# Antibody variants against a DNA primase/polymerase domain protein

Target, a DNA primase/polymerase bifunctional N-terminal domain-containing protein from Actinomycetes: MGYAVNGHHNIGFVLGDGFACIDLDHCLDGGRPNDAASEFLKSYPKHYIEISPSGDGLHIWGTADEGPGTRRIENGLSVERYTTGRYITVTGRVFQPGNLLPL

Starting antibody Fv: VH: EVQLVQSGAEVKKPGASVKVSCKASGYTFNMFYDHWVRQAPGQGLEWIGGILLALGKIKYRRKFQGRVTMTADTSTSTVYMELSSLRSEDTAVYYCTRGFVLQPLNPMSYWGQGTLVTVSS VL: DVQVTQSPSSLSASVGDRVTITCRSSQSLLNEYGDNLLSWYLHKPGKAPQLLIYGASLRASGVPDRFSGSGSGTDFTLTISSLQPEDFATYYCLQTYDFPYTFGQGTKVEIK

Modelled complex:
């Protein structure tokens, strides 16, 4: 049981073993969530959330049983959810301090 | 800054048990993988085991399996290590250490001050 | 179990010297994503261990730049480019590639 990480500045995390991530793409304007993202985030008030590597998205970190990745559009918001087979950059750019909670 | 503060030194007889606590400052809870490491006199560092709080996963080094129990209380930000059936060779300084779960290259970035456990007859 | 072996077990050096400590692993510590799961620690009597280097070559926050790490796979090196009086300590490598996590046996660096 080990975790994999890449690079000197943008360290990656390989999902699996119960860790999960929701990727909200293109949801920040000047560092602030747009209306769709603000509404979506109301369901994750205590979760650990980082700003994505692009600077305009969010990574909501938590736990979930392993399953196939999903991608959905919700009110114009691109929402991707992953639990395995995915390398996700951990930026350390905290948007919301919090914990790893069920997604 | 994260600080880990451990309980005080213990003197025990062979066959007894010891429970060492490790309290983290601040209110961040299940974002860490917590480990216990010991150093016996004149010896190097030895990993005993670890607990991954977010998933409730625990791993022990085989030589301690059956004698060690690691637990956590997230409401008080405290992790515990209990070692039973103590022997004189269990005399050591015991350290708690932790790393951020999403930075697995760096599993032991914060360390407690150490707890001396002396086992003597 | 993965074994890591340090060399030398001890050394004496003068302030200003370049010091090199090696750590050799019984199997590769390089994962499929290109990261080496090896770290280096400094330990002084009466103090907690202190992280110096993680990922084989990444300097931890607050660690002076005279400390550097290199190597990949099975062979790793910690270098102190100009030894300072505060650097006398025992140094340990740690592999975290697989359980159980294992430390090297330590290298005691004594200042002449």
């Amino acid at each position: 049981m080990g975790y994999a990480v890449n690079g000197h500045h943008n360290i990656g995390f390989v999902l699996g073993d119960g860790f999960a991530c929701i990727d909200l793409d293109h949801c920040l304007d000047g560092g602030r969530p747009n209306d769709a993202a603000s509404e979506f985030l109301k369901s994750y008030p205590k979760h650990y959330i980082e700003i994505s590597p692009s600077g305009d998205g969010l990574h909501i970190w938590g736990t979930a049983d392993e399953g196939p990745g999903t991608r959905r559009i919700e009110n114009g918001l691109s929402v991707e959810r992953y639990t395995t087979g995915r390398y996700i950059t951990v930026t350390g750019r905290v948007f919301q301090p919090g914990n790893l909670l069920p997604l | 800054e994260v600080q880990l503060v451990q309980s005080g030194a213990e003197v025990k007889k062979p066959g007894a048990s010891v429970k060492v606590s490790c309290k983290a400052s601040g209110y961040t809870f299940n974002m860490f993988y917590d480990h216990w490491v010991r150093q016996a006199p004149g010896q190097g560092l030895e990993w005993i085991g670890g607990i991954l709080l977010a998933l409730g996963k625990i791993k022990y080094r085989r030589k301690f399996q059956g004698r060690v129990t690691m637990t956590a209380d997230t409401s008080t930000s405290t992790v515990y290590m209990e070692l039973s059936s103590l022997r004189s060779e269990d005399t050591a300084v015991y350290y708690c250490t932790r790393g951020f779960v999403l930075q697995p290259l760096n599993p032991m970035s914060y360390w407690g001050q150490g707890t001396l456990v002396t086992v003597s007859s | 179990d993965v074994q890591v072996t340090q060399s030398p077990s001890s050394l004496s050096a003068s302030v200003g010297d370049r010091v090199t400590i090696t750590c050799r692993s019984s199997q590769s510590l390089l994962n499929e994503y290109g990261d080496n799961l090896l770290s280096w620690y400094l330990h002084k009597p009466g103090k907690a261990p202190q992280l110096l280097i993680y990922g084989a070559s990444l300097r931890a926050s607050g660690v002076p730049d005279r400390f550097s790490g290199s190597g990949s796979g099975t062979d790793f090196t910690l270098t102190i480019s100009s030894l300072q009086p505060e650097d006398f300590a025992t140094y340990y490598c740690l592999q975290t590639y697989d359980f159980p996590y294992t430390f090297g046996q330590g290298t005691k660096v004594e200042i002449k």

The site combines hydrophobic strand residues of the target (F13, V14, F19, W61) with loops carrying D17, Y48 and the G98 to L100 stretch. The heavy-chain CDRs make most of the starting contacts. Antibody residues are prefixed H: or L: and numbered sequentially along each chain, while target residues have no prefix. All structures and effects on binding here are computed, not measured.

The starting Fv is the first baseline, and any design that improves on the baseline replaces it.

## CDR-H1 and CDR-L1

H:M31H, in CDR-H1, is predicted to diminish binding. The methionine lies against Y48, G98, N99 and L100. Histidine is stiffer and more polar, which may suit that surface poorly, but the variant cannot be placed reliably enough to tell which contacts change.

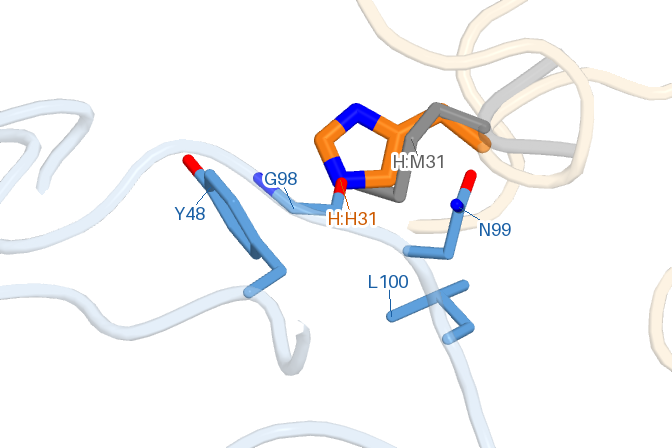
H:M31H with target Y48, G98, N99 and L100, showing the old side chain in gray, the new one in orange and the target in blue. These views use one predicted model apiece and draw its polar contacts as dashes; the text counts only contacts that most of the models share.

L:D35Y, in CDR-L1, scores about level with the baseline and is not kept. The aspartate has no consistent partner at this stage, and the tyrosine only grazes N10. The pose shifts, bringing H:T28 against G98 and H:V101 against L100, with no net benefit.

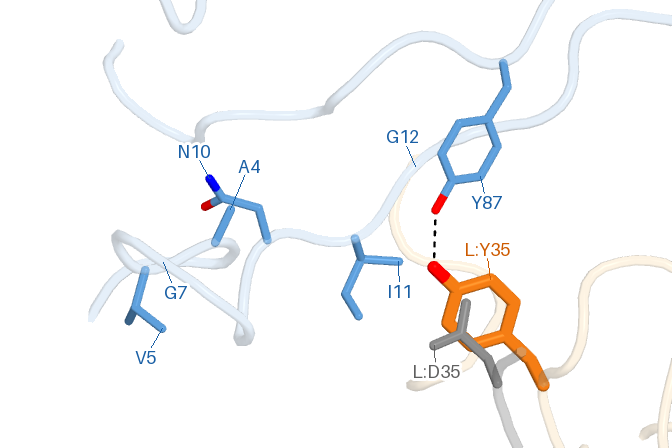
L:D35Y with target residues including N10, I11, G12 and Y87.

Back in CDR-H1, H:N30D is expected to reduce affinity. The asparagine rests against N99 and L100, with a backbone hydrogen bond to N99 and another bond to the L100 backbone. Aspartate, in a shifted pose, retains only the packing with N99. Its side chain is similar in size but charged and unable to donate a hydrogen bond, which probably explains the loss.

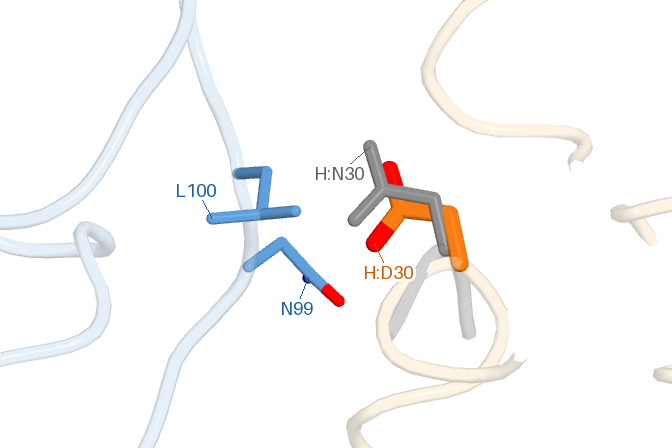
H:N30D beside target N99 and L100.

Next door, H:F29T is predicted to boost binding. The phenylalanine hardly reaches N99, whereas threonine hydrogen bonds to the backbone of G98. The pose also adjusts so that H:L102 meets F19. A small polar residue seems a better partner for this loop backbone than an underused ring. The change enters the baseline.

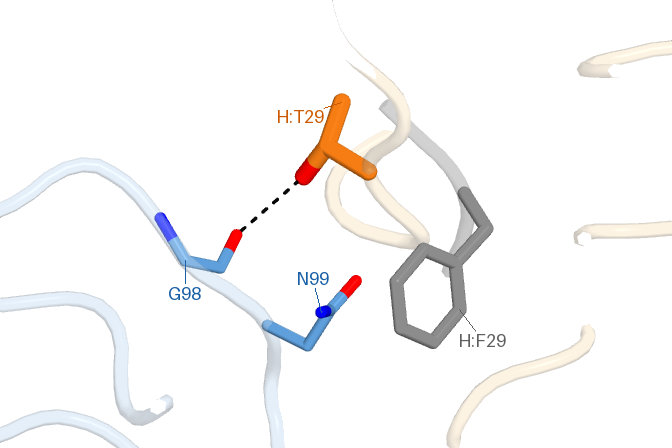
H:F29T beside target G98 and N99.

## CDR-H2 and the surface around target F19

For H:L55K, the predicted effect is strongly negative. Leucine covers G18, F19 and T63, and lysine trades that packing for a salt bridge with D17. As the pose moves, H:T29 loses its bond to G98, H:N30 its packing with L100, and H:L102 its contact with F19. The new charge pair apparently cannot repay the lost hydrophobic burial and the wider disruption.

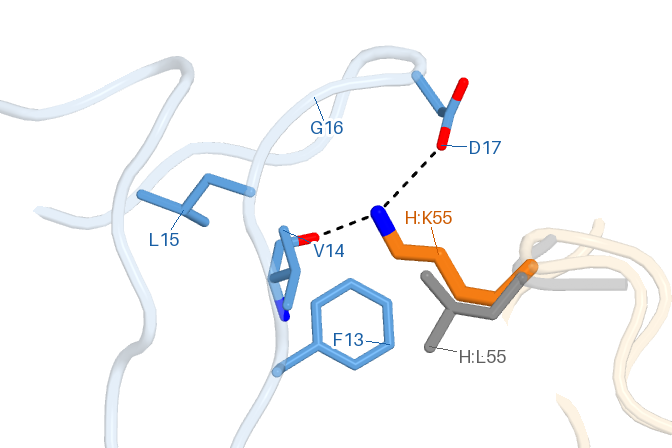
H:L55K with target F13 through D17, the old binder overlaid on the new pose.

H:L55F scores far below the baseline too. Phenylalanine is still hydrophobic, but in the altered pose it merely brushes F19 and T63 and leaves G18. Together, the two designs suggest that this spot needs leucine's size and branched shape as well as its nonpolar character.

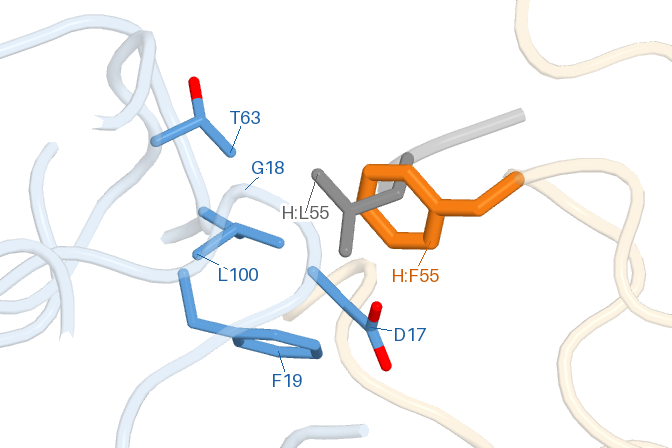
H:L55F with target D17, G18, F19, T63 and L100.

## CDR-H1 along the target's P97 to L100 loop

H:T29V is computed to be unfavorable. Valine has nearly threonine's shape, with a methyl replacing the hydroxyl, yet it loses the G98 bond and finds no lasting contact. The pose shifts, breaking the H:N30 backbone bond to N99 and the H:L102 contact with F19. New contacts from H:T28 to N99 and H:P104 to Y3 do not compensate. Since both phenylalanine and valine trail threonine, the hydroxyl likely matters more than smallness alone.

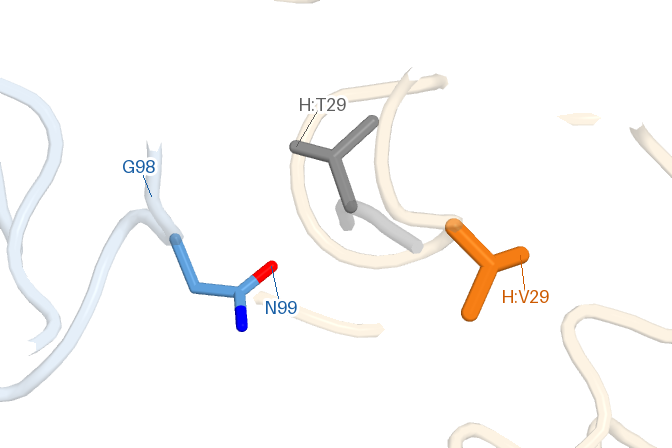
H:T29V beside target G98 and N99.

H:M31F is expected to reduce affinity sharply. In this baseline the methionine touches Y48, N99 and L100, while phenylalanine keeps only L100. The neighbors suffer as well: H:T29 loses its G98 bond, and H:N30 loses its backbone bond to N99 and its packing with L100. With histidine also unfavorable, a reasonable inference is that a flexible chain fits here where a rigid ring does not.

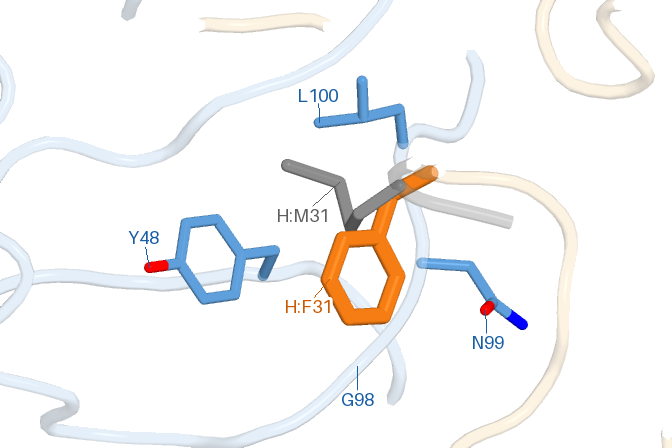
H:M31F with target Y48, G98, N99 and L100.

H:Y27W scores below the baseline. The tyrosine leans on P97, a common pairing of aromatic ring and proline, but tryptophan makes no stable contact. The larger indole may be unable to settle into the same place.

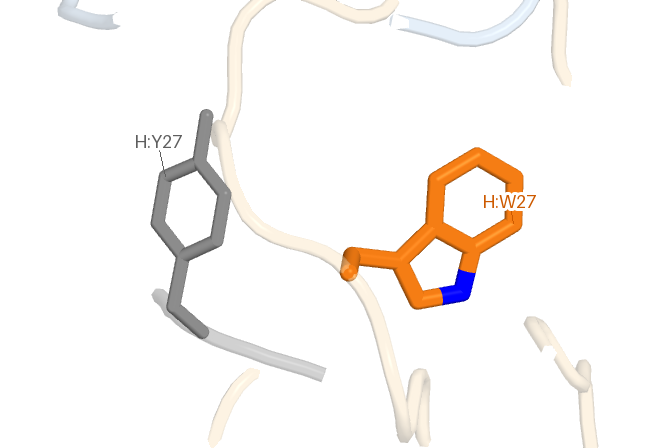
H:Y27W, with the old binder overlaid on the new pose and no target residue near enough to draw.

## CDR-L1, CDR-H1 and the target's N-terminal end

L:L37Y, in CDR-L1, is expected to enhance affinity and is carried forward. Neither leucine nor tyrosine holds a contact with the target. The differences appear in the heavy chain, where H:T29, H:M31 and H:F32 all gain packing with Y3, while H:L102 leaves F19 and H:Q103 leaves I11. The tyrosine might act indirectly by repositioning nearby loops, though the contacts do not establish how.

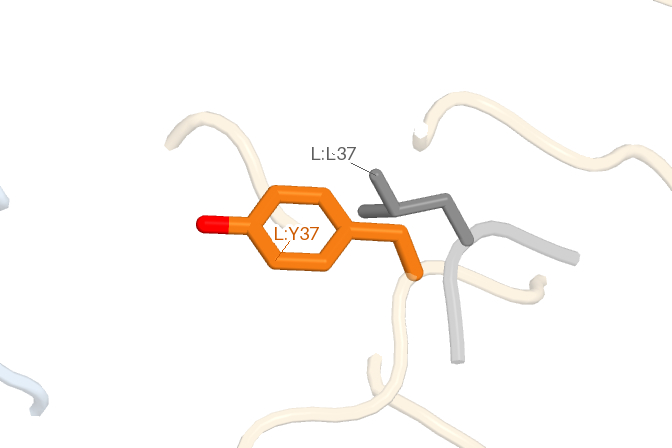
L:L37Y, with no target residue close enough to show.

L:E32S, in the same loop, is computed to be roughly neutral, so glutamate stays. Neither side chain engages the target consistently. H:L102 regains F19, a contact that comes and goes between designs and is a poor guide to the outcome by itself.

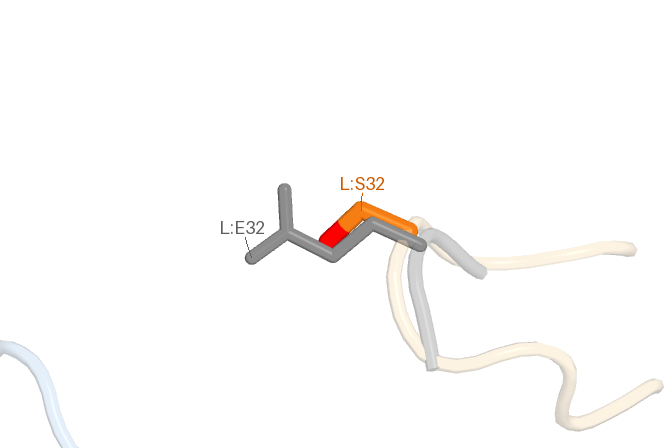
L:E32S, with no target residue within drawing range.

The predicted effect of H:F32Y, in CDR-H1, is positive. Phenylalanine sits against Y3, whereas tyrosine hydrogen bonds to the backbone of G2 in the target's N-terminal helix. H:L102 also returns to F19. Backbone groups near a helix end often lack partners, so the added hydroxyl plausibly supplies one. This design becomes the baseline.

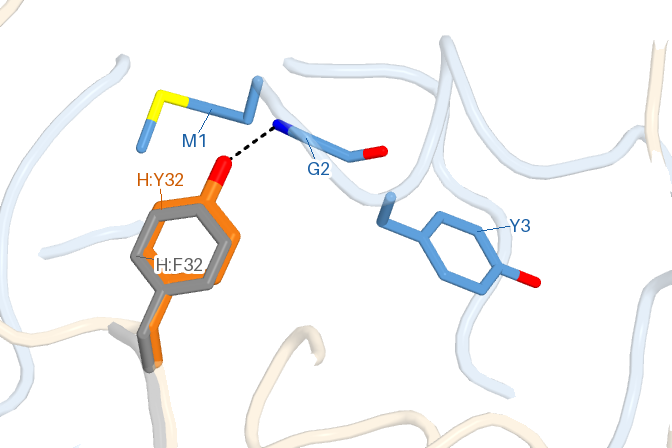
H:F32Y with target M1, G2 and Y3.

## The light-chain edge

The framework change L:Y54F leaves predicted binding about the same and is not adopted. Tyrosine skims N6, G7, H8 and I11, while phenylalanine settles against V5. Elsewhere, H:Q103 takes over from L:L58 at I11, and H:T29 loses its G98 bond. The gains and losses may simply cancel.

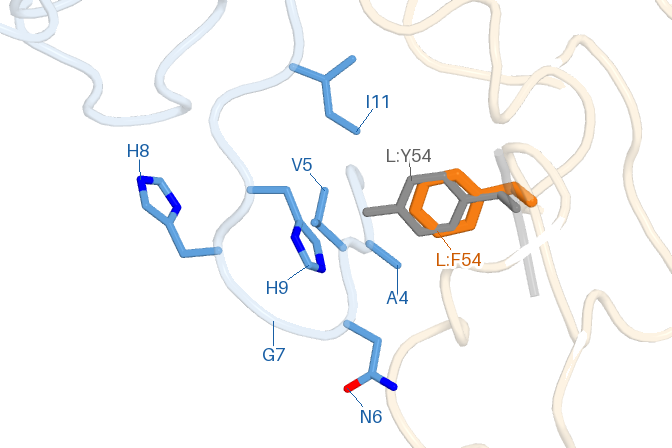
L:Y54F with target A4 through H9 and I11.

L:Y33R, in CDR-L1, is predicted to diminish binding. The tyrosine ring lies against V14 and Y87. Arginine keeps the Y87 packing and adds a hydrogen bond there, but gives up V14, and L:D35 loses the bond it now makes to Y87. I11 again passes from L:L58 to H:Q103. Arginine thus seems to swap one hydrogen bond for another while sacrificing hydrophobic contact.

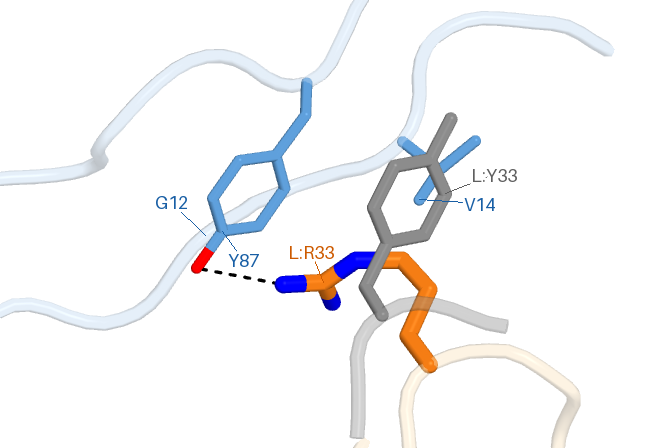
L:Y33R with target G12, V14 and Y87.

L:L58N, in CDR-L2, scores on a par with the baseline, and leucine is retained. Its packing against I11 gives way to glancing contacts between asparagine and H9 and I11. H:Q103 picks up I11, which may offset the loss.

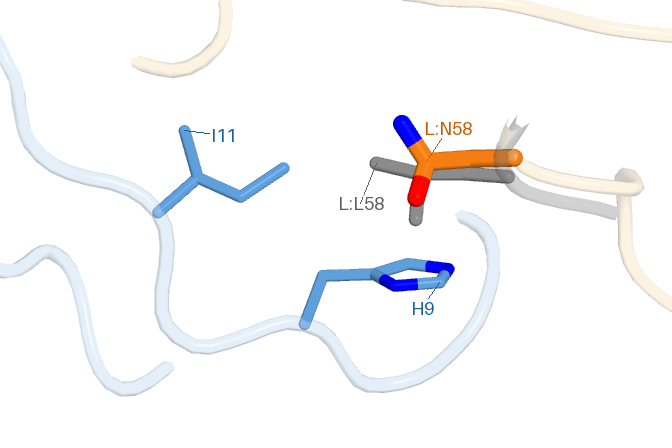
L:L58N beside target H9 and I11.

## The whole interface

The best design overall is H:F29T + L:L37Y + H:F32Y. It scores far above the starting Fv, and its interface is predicted with confidence.

Its sequence: VH: EVQLVQSGAEVKKPGASVKVSCKASGYTTNMYYDHWVRQAPGQGLEWIGGILLALGKIKYRRKFQGRVTMTADTSTSTVYMELSSLRSEDTAVYYCTRGFVLQPLNPMSYWGQGTLVTVSS VL: DVQVTQSPSSLSASVGDRVTITCRSSQSLLNEYGDNYLSWYLHKPGKAPQLLIYGASLRASGVPDRFSGSGSGTDFTLTISSLQPEDFATYYCLQTYDFPYTFGQGTKVEIK

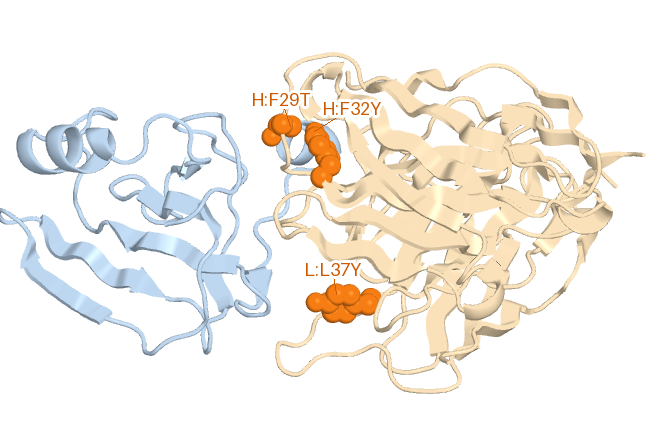
The final complex, with the target in pale blue, the binder in pale orange and the side chains changed by H:F29T + L:L37Y + H:F32Y as orange spheres.

The predictions favor a closely fitted hydrophobic center bordered by hydrogen bonds to the target's backbone. In the center, H:L55 does best as leucine against G18, F19 and T63. H:L102 spans F13, F19, Y48, W61 and V90, flanked by H:F100, H:V101 and H:P104, although these CDR-H3 positions are not varied here.

In CDR-H1, the preferred side chains are a small hydroxyl at H:T29 for G98 and N99, a neutral amide at H:N30 for N99 and L100, a flexible nonpolar chain at H:M31, and a phenol at H:Y32 for G2. On the light chain, tyrosine is favored at L:Y33, against V14 and Y87, and at L:Y37, where its role appears indirect. L:E32, L:D35, L:Y54 and L:L58 each tolerate the one alternative tried.

The predictions argue against rings at H:M31, lysine or phenylalanine at H:L55, a nonpolar residue at H:T29, an acid at H:N30, tryptophan at H:Y27 and arginine at L:Y33. Across these designs, a new polar contact is predicted to help when a neutral hydroxyl residue reaches the target's backbone, but not when a long charged side chain displaces hydrophobic packing.